# Side-chain replacements in an antibody Fv against an Actinomyces response regulator

The surface covered by the binder comprised several short helical stretches and their adjoining loops, with charged and hydroxyl-bearing side chains set among hydrophobic ones. It belonged to a response regulator transcription factor from Actinomyces israelii, possibly a single domain of that protein.

Target sequence: MGAAARGETVPGVDWAAALDADGDFVKEHLTSTEARVLACYASGATSTAVAQEMGLSPCTVNTYVSRIRDKYRAVGRPVCSRVDLFRRAVEDGLLPCVCCS

Starting Fv: VH: EVQLQESGPSLVKPSQTLSLTCSVTGDSSSISEWSWIRKFPGNKLEYMGYIFLGGLINYHPSLKSRISITRDTSKNQYYLQLNSVTTEDTATYYCARSQLAYWGQGTSVTVSS VL: DIVLTQSPATLSVTPGDSVSLSCRASQSIGDELHWYQQKSHESPRLLIKYASTLHSGIPSRFSGSGSGTDFTLSINSVETEDFGMYFCQQTYSLPDTFGGGTKLEIK

Predicted complex (target, then binder):
Amino acid sequence: MGAAARGETVPGVDWAAALDADGDFVKEHLTSTEARVLACYASGATSTAVAQEMGLSPCTVNTYVSRIRDKYRAVGRPVCSRVDLFRRAVEDGLLPCVCCS
Amino acid sequence: EVQLQESGPSLVKPSQTLSLTCSVTGDSSSISEWSWIRKFPGNKLEYMGYIFLGGLINYHPSLKSRISITRDTSKNQYYLQLNSVTTEDTATYYCARSQLAYWGQGTSVTVSS
Amino acid sequence: DIVLTQSPATLSVTPGDSVSLSCRASQSIGDELHWYQQKSHESPRLLIKYASTLHSGIPSRFSGSGSGTDFTLSINSVETEDFGMYFCQQTYSLPDTFGGGTKLEIK
């Protein structure tokens, strides 16, 4: 899931460029804050950890997650679990695809 | 308390690569956003880009062809590389953490012959 | 890109005055507007997140209000340490952008 967690230098890949190329959903439907919440939450962070990072309350983070799920449902891509959110985040370029790395 | 310090050259010639380092103390959070921001003469701020521990990187569209943001978590260091600089890249460069809640002191970079 | 227009460009006041600084967004950004202060030869510091949430350690004379396109930073009874530049920033649409700033200076 991430070599970066072990203190190694992550190669300077164009994940931001990949996000732009593959992430039409992100550009069209998510705010910049929602994209950050999705990336952190989908990668395994608790609502409390996301809240601390972003200057929000845990309750507000849960509201953002609920909005993100609703936005996915609205385009026919429903999500029910954190694993589903992780898969969507990879599909939309917010997290790296382990198969493509 | 999180503290950030930028380091690197203060003078770079046009067409060269600007390389800056952000050294971080007092923090070990695994989900922090790490950002580079620059302030041009005339007080204009530009959000250059960011990196999360999970690998998400976002670059300002006008920079994405020549910018690289990377890190070495074993050293608590984050790096900015900006290729092919021109005099328009003259600015004070800042690193920041946690959606700009913590800022470094800034390092002034002049691009000139 | 979302443009943030700050007005006035310069605001000259006497310590003790109360002031309001404006930031207008080129489209609705909800409450995703943040305020920073930068004094001469210092780094920016975060004042307000999400339009109205005072950051830890910031004096209560600072407050923020607004939503949508119109946002205000208010300083109740300006102190001499408050002079400097003030910037707004949005996190609604990538790329994140800053306003052009308001200089708060002594009259």

All structures and binding outcomes were computed from modelled interfaces, and none was measured. Heavy- and light-chain residues carry the prefixes H: and L:, while target residues have none. Numbering is sequential along each chain rather than by an antibody scheme. Each step was made on, and compared with, the best design so far, called the parent.

## Around R36 and the neighbouring loops

For H:S30T+L:D96E, in step 1, the model expected binding to hold. In CDR-L3, L:D96 had formed a salt bridge with R36 and a hydrogen bond to S32. The longer glutamate kept the bridge but only rested against S32, while H:T30 in CDR-H1 grazed A5. The pose shifted without net benefit, and the parent was retained.

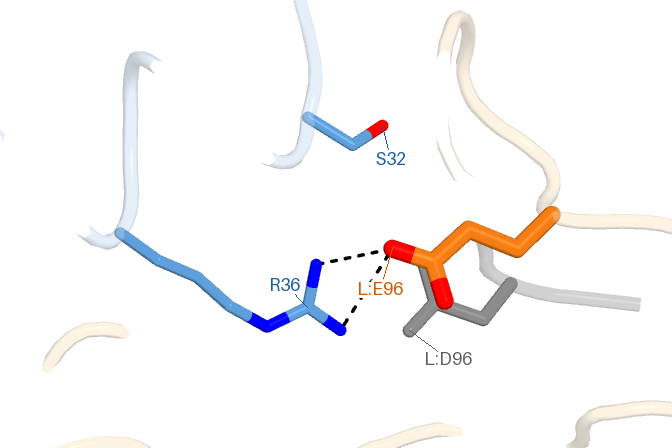
L:D96E beside S32 and R36, with the old side chain in gray, the new one in orange and target residues in blue. Throughout, dashed lines are the polar contacts of just the one model drawn; the text follows the consensus of the predictions, so the two can differ.

Step 2 evaluated H:S98H+L:D96E, which neither helped nor hurt predicted binding. The histidine in CDR-H3 preserved the serine's hydrogen bond to E53 and added packing, and L:E96 bonded to both S32 and R36. In the shifted pose, however, H:E33 lost its backbone hydrogen bond to E53 and brought its own negative charge close to that residue. These changes may have offset one another, and neither replacement was kept.

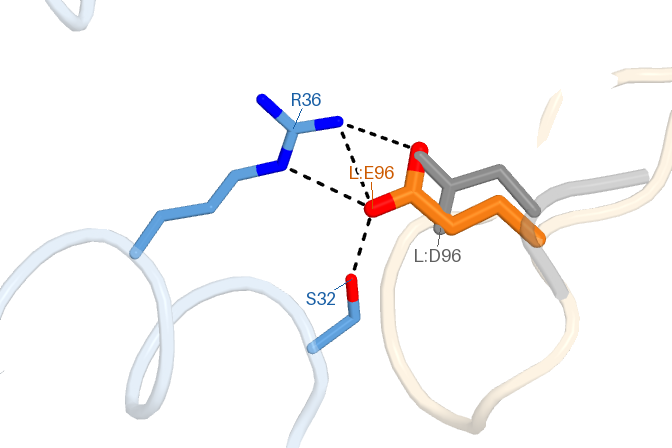
L:D96E in step 2, shown with S32 and R36.

For L:D31I+L:D96T, in step 3, the predicted outlook was strongly negative. L:D31 in CDR-L1 had only brushed Y64, whereas L:D96 had held S32 and R36. The variant could not be placed reliably on the target and was discarded. Losing the acidic partner of R36 was a plausible cause, since glutamate had been tolerated there, but the two replacements were not tested separately.

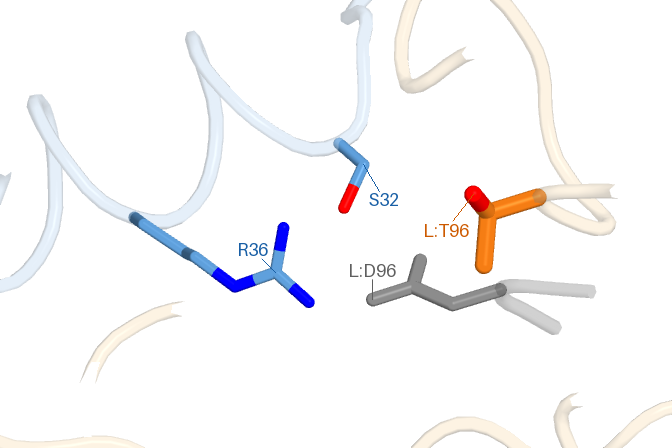
L:D96T with S32 and R36.

Introducing L:K49T in step 4 left predicted affinity about the same. This framework lysine had made only marginal contact with M54 and G55, and threonine remained at the fringe of G55. The pose moved and L:Y50 lost its hydrogen bond to the M54 backbone, apparently at little cost. The parent was unchanged.

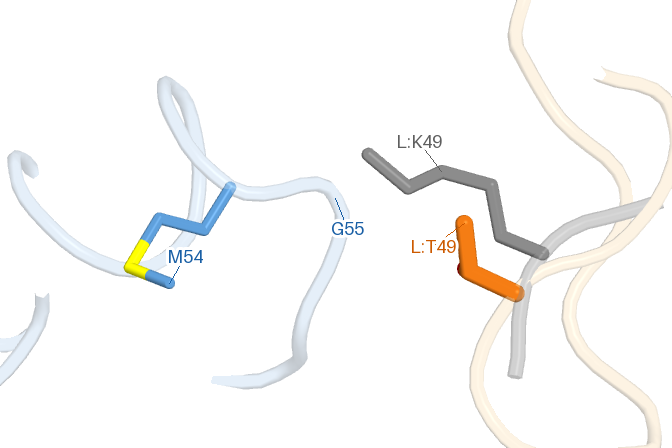
L:K49T near M54 and G55.

In step 5, H:Y50R was expected to leave affinity intact. The CDR-H2 tyrosine had packed against R36. Arginine put a like charge near R36 but hydrogen-bonded to the side chain and backbone of S32. As the binder moved, CDR-H2 gained contacts with L94 and P96, while CDR-H1 lost some with A45, A49 and E53. The exchange appeared roughly even and was not carried forward.

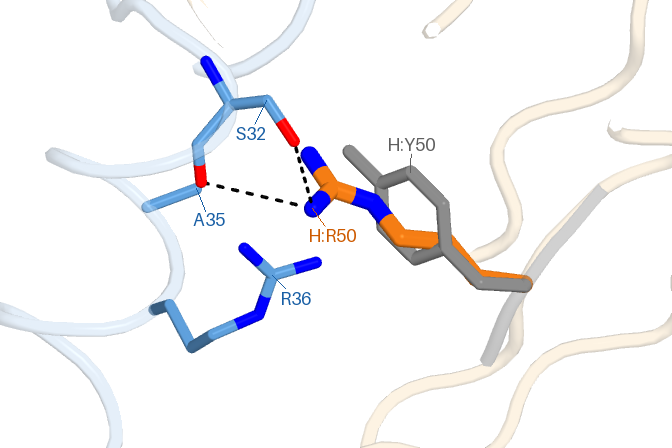
H:Y50R with S32, A35 and R36, the old binder superimposed on the new pose.

## CDR-H1 and CDR-L3 along the T31–C40 stretch

Predicted affinity for the H:E33L variant went up in step 6. The CDR-H1 glutamate had formed a salt bridge with R36, packed against it and bonded to E53 through its backbone. Leucine gave up the bridge but kept the other interactions, and the adjusted pose brought L:K49 against G55. Because L:D96 already paired with R36, another carboxylate may have been worth less than the cost of burying it near acidic E53. This variant became the parent.

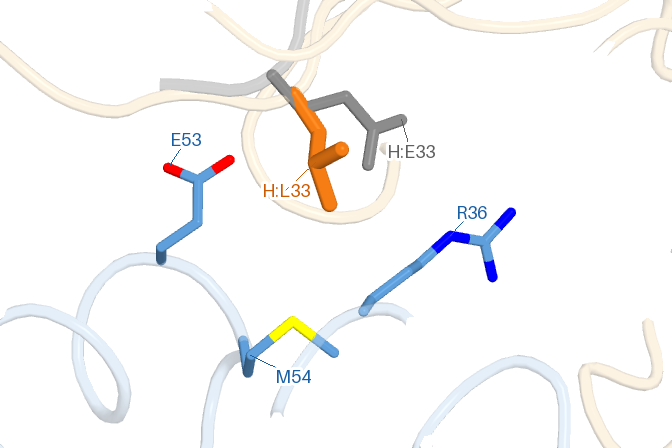
H:E33L among R36, E53 and M54.

For L:T91I+L:Y92R, in step 7, the model expected binding to fall. Isoleucine lacked the hydroxyl through which L:T91 had bonded to T33, and it also lost the backbone pairing with S32. L:R92 reproduced the tyrosine's contacts with T31 and S32, but nearby L:L94 lost its backbone hydrogen bond to S32. A weakened polar network along CDR-L3 was a likely explanation, although neither replacement could be blamed alone. The pair was dropped.

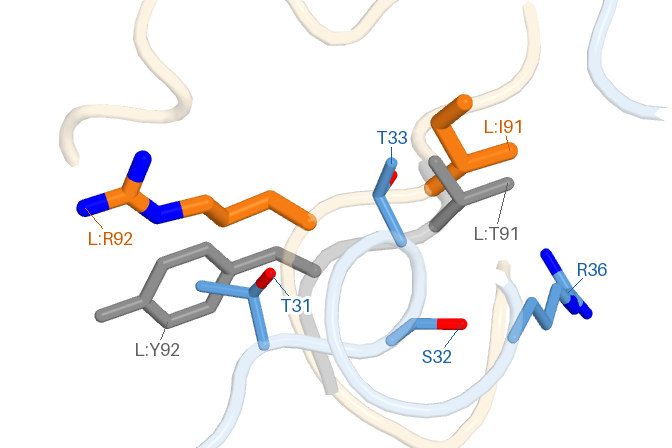
L:T91I+L:Y92R with T31, S32, T33 and R36.

Step 8 evaluated H:S32I, which hurt predicted binding. The serine had hydrogen-bonded to E53, whereas isoleucine packed against A39 and C40 in a shifted pose. H:L33 lost its backbone bond to E53 as well, and new CDR-H2 contacts with L94 and P96 did not compensate. This suggested that a small polar side chain helped hold CDR-H1 against E53, and the serine was retained.

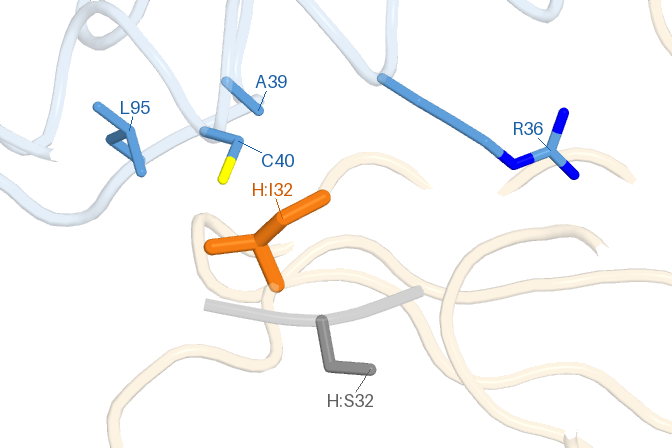
H:S32I with R36, A39, C40 and L95, the old binder superimposed on the new pose.

## The L94–P96 loop and the S32 edge

The predicted outlook for H:G54F, in step 9, was neutral. Glycine at this CDR-H2 position had made no persistent contact, while the phenyl ring lay against P96, a suitable nonpolar partner. H:L53 gained packing on A39 and C40, and H:F52 moved from A39 to R36, but H:Y47 lost its hydrogen bond to R36. With no net gain, the parent stayed.

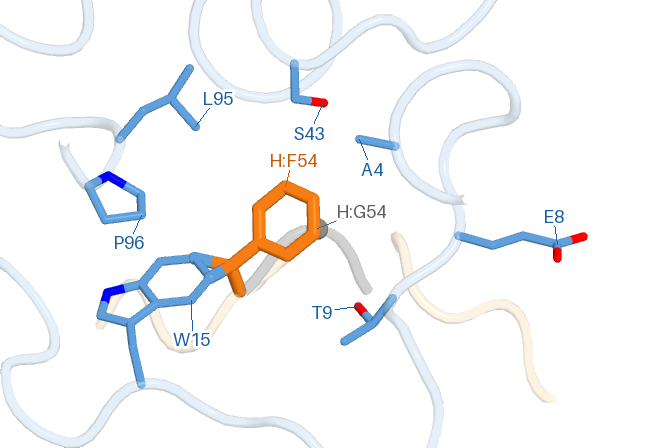
H:G54F with nearby target residues, including S43, L95 and P96.

Introducing H:L56G in step 10 kept predicted affinity near that of the parent. The CDR-H2 leucine had packed against target L94, and glycine left only glancing contact with L94, L95 and P96. Elsewhere, H:S98 gained packing on E53. The leucine's contact therefore seemed dispensable, but its removal offered no advantage and was not adopted.

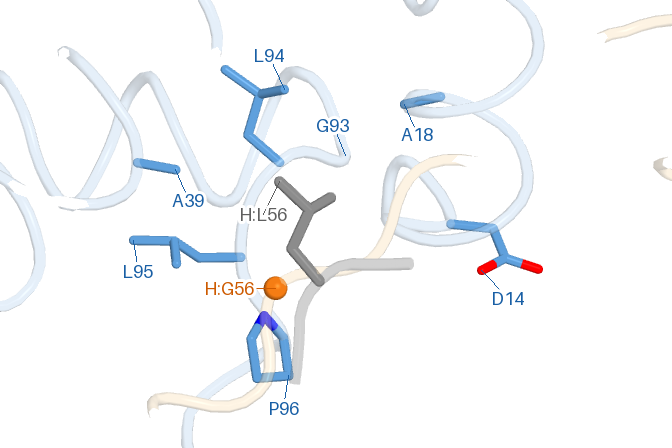
H:L56G with nearby target residues, including G93, L94, L95 and P96.

In step 11, L:L94W was expected to raise affinity. The CDR-L3 leucine had packed against S32 and bonded to it through the backbone. Tryptophan made only light contact with S32 and R36, and the hydrogen bond from H:Y47 to R36 disappeared. These contacts did not explain the improvement. The variant became the parent, now carrying H:E33L+L:L94W.

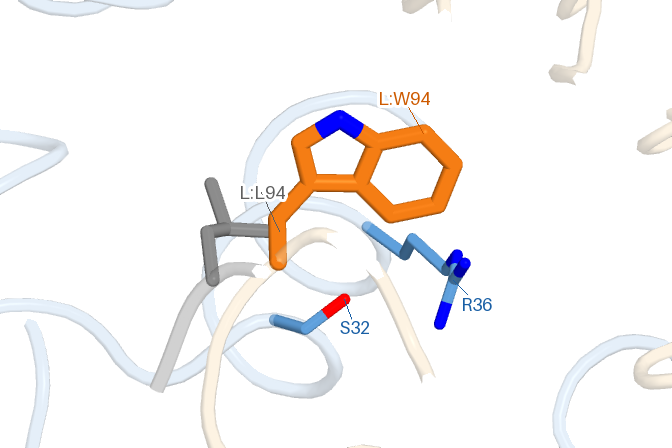
L:L94W beside S32 and R36.

## CDR-H1 and CDR-H2 around C40 and R36

Predicted affinity for the H:I31V variant stayed about the same in step 12. Isoleucine had packed against A45, and the shorter valine met C40 instead. The shifted pose lost a salt bridge between H:K64 and D22, along with the packing of H:Q99 on R36. Either branched hydrophobic residue appeared adequate in this part of CDR-H1, and the parent was kept.

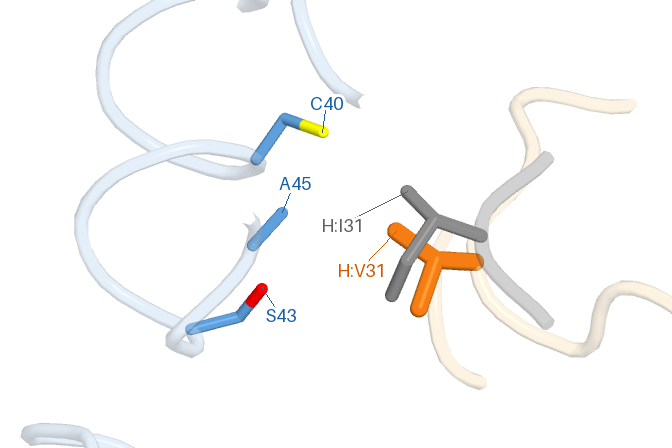
H:I31V with C40, S43 and A45.

For H:F52Y, in step 13, the model expected binding to hold. Tyrosine preserved the ring's packing on A39, C40 and S43 and added a hydrogen bond to S43, while H:Y47 regained its bond to R36. The added hydroxyl may simply have traded bonds with water for a bond with the target. Phenylalanine was retained.

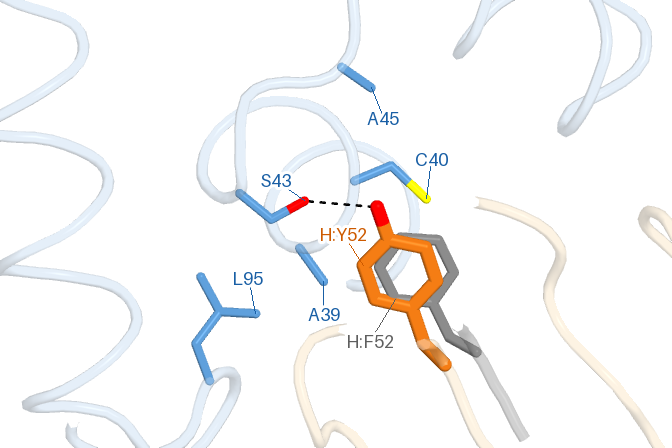
H:F52Y with A39, C40, S43, A45 and L95.

Step 14 evaluated H:Y50E, which hurt predicted binding severely. Glutamate replaced the tyrosine's packing on R36 with a salt bridge. The pose shifted, separating H:I31 from A45 and H:F52 from C40 and breaking the H:L33 backbone bond to E53. Arginine had been tolerated here in an earlier parent, so the ring itself did not seem essential. More plausibly, another acid beside R36 was costly to bury and displaced the surrounding contacts. The replacement was rejected.

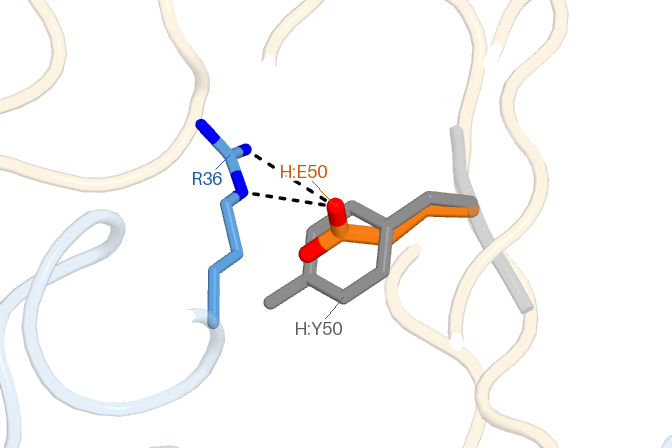
H:Y50E with R36, the old binder superimposed on the new pose.

For H:S29K+H:G54F, in step 15, the predicted outlook was positive. H:S29 in CDR-H1 had made no lasting contact, and lysine just reached Q52. H:F54 packed against P96, which glycine had only skirted. In the new pose, H:F52 gained R36 and M54 and ceded A39 to H:L53, while H:I31 left A45 and H:L33 left R36. H:G54F alone had been neutral, but in a parent lacking L:L94W, so the gain could not be assigned to either replacement. Both were carried forward.

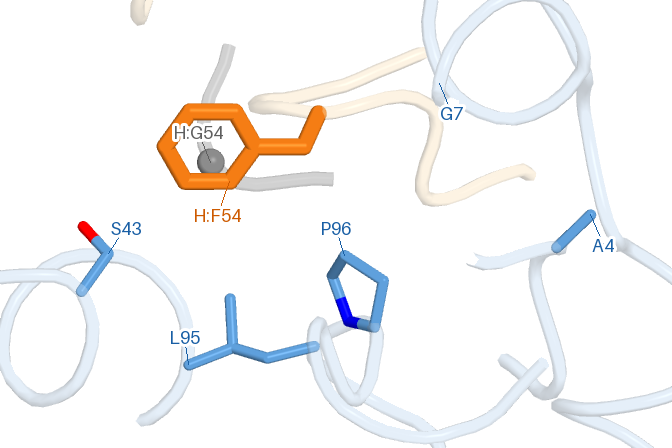
H:G54F in step 15, with nearby target residues including S43, L95 and P96.

## The resulting interface

The best design carried H:S29K+H:E33L+H:G54F+L:L94W. Its predicted binding was far better than that of the starting Fv, and its interface was modelled with confidence.

Final Fv: VH: EVQLQESGPSLVKPSQTLSLTCSVTGDSKSISLWSWIRKFPGNKLEYMGYIFLFGLINYHPSLKSRISITRDTSKNQYYLQLNSVTTEDTATYYCARSQLAYWGQGTSVTVSS VL: DIVLTQSPATLSVTPGDSVSLSCRASQSIGDELHWYQQKSHESPRLLIKYASTLHSGIPSRFSGSGSGTDFTLSINSVETEDFGMYFCQQTYSWPDTFGGGTKLEIK

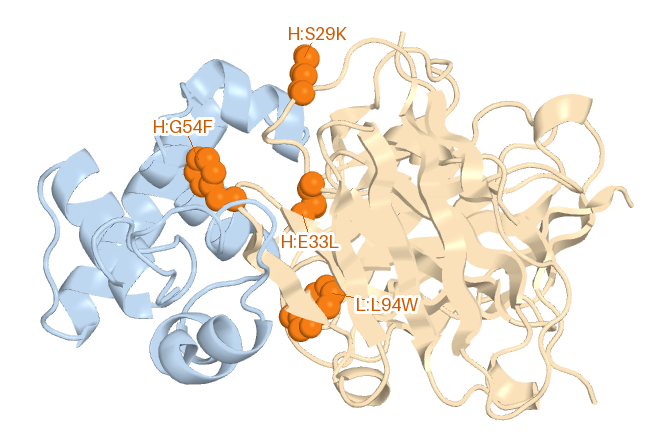
The final complex, with the target in pale blue, the binder in pale orange and side chains that differ from the start as orange spheres.

The predictions favored a polar core built on T31–T33, R36 and E53. An acid at L:96 paired with R36, the L:T91 hydroxyl and CDR-L3 backbone bonded to S32 and T33, and L:E32 bonded to T31 and T33. E53 was held by the small hydroxyl side chains of H:S32 and H:S98 and by the backbone of H:L33.

Around that core, the predictions favored nonpolar side chains: leucine at H:33, tyrosine at H:50 against R36, and an aromatic ring at H:52 with H:L53 beside it to cover A39 and C40. Tryptophan at L:94 was favored for reasons the contacts left unclear, and H:F54 on P96 was favored only in a design that also carried H:K29 and L:W94. Positions H:31, H:56 and L:49 tolerated the smaller residues tried.

The changes to avoid, according to the predictions, were additional acids near R36 at H:33 or H:50, even when they formed salt bridges, and a bulky hydrophobic residue at H:32. Removing the L:96 carboxylate or the L:91 hydroxyl also appeared risky, although each was tested only as part of a pair.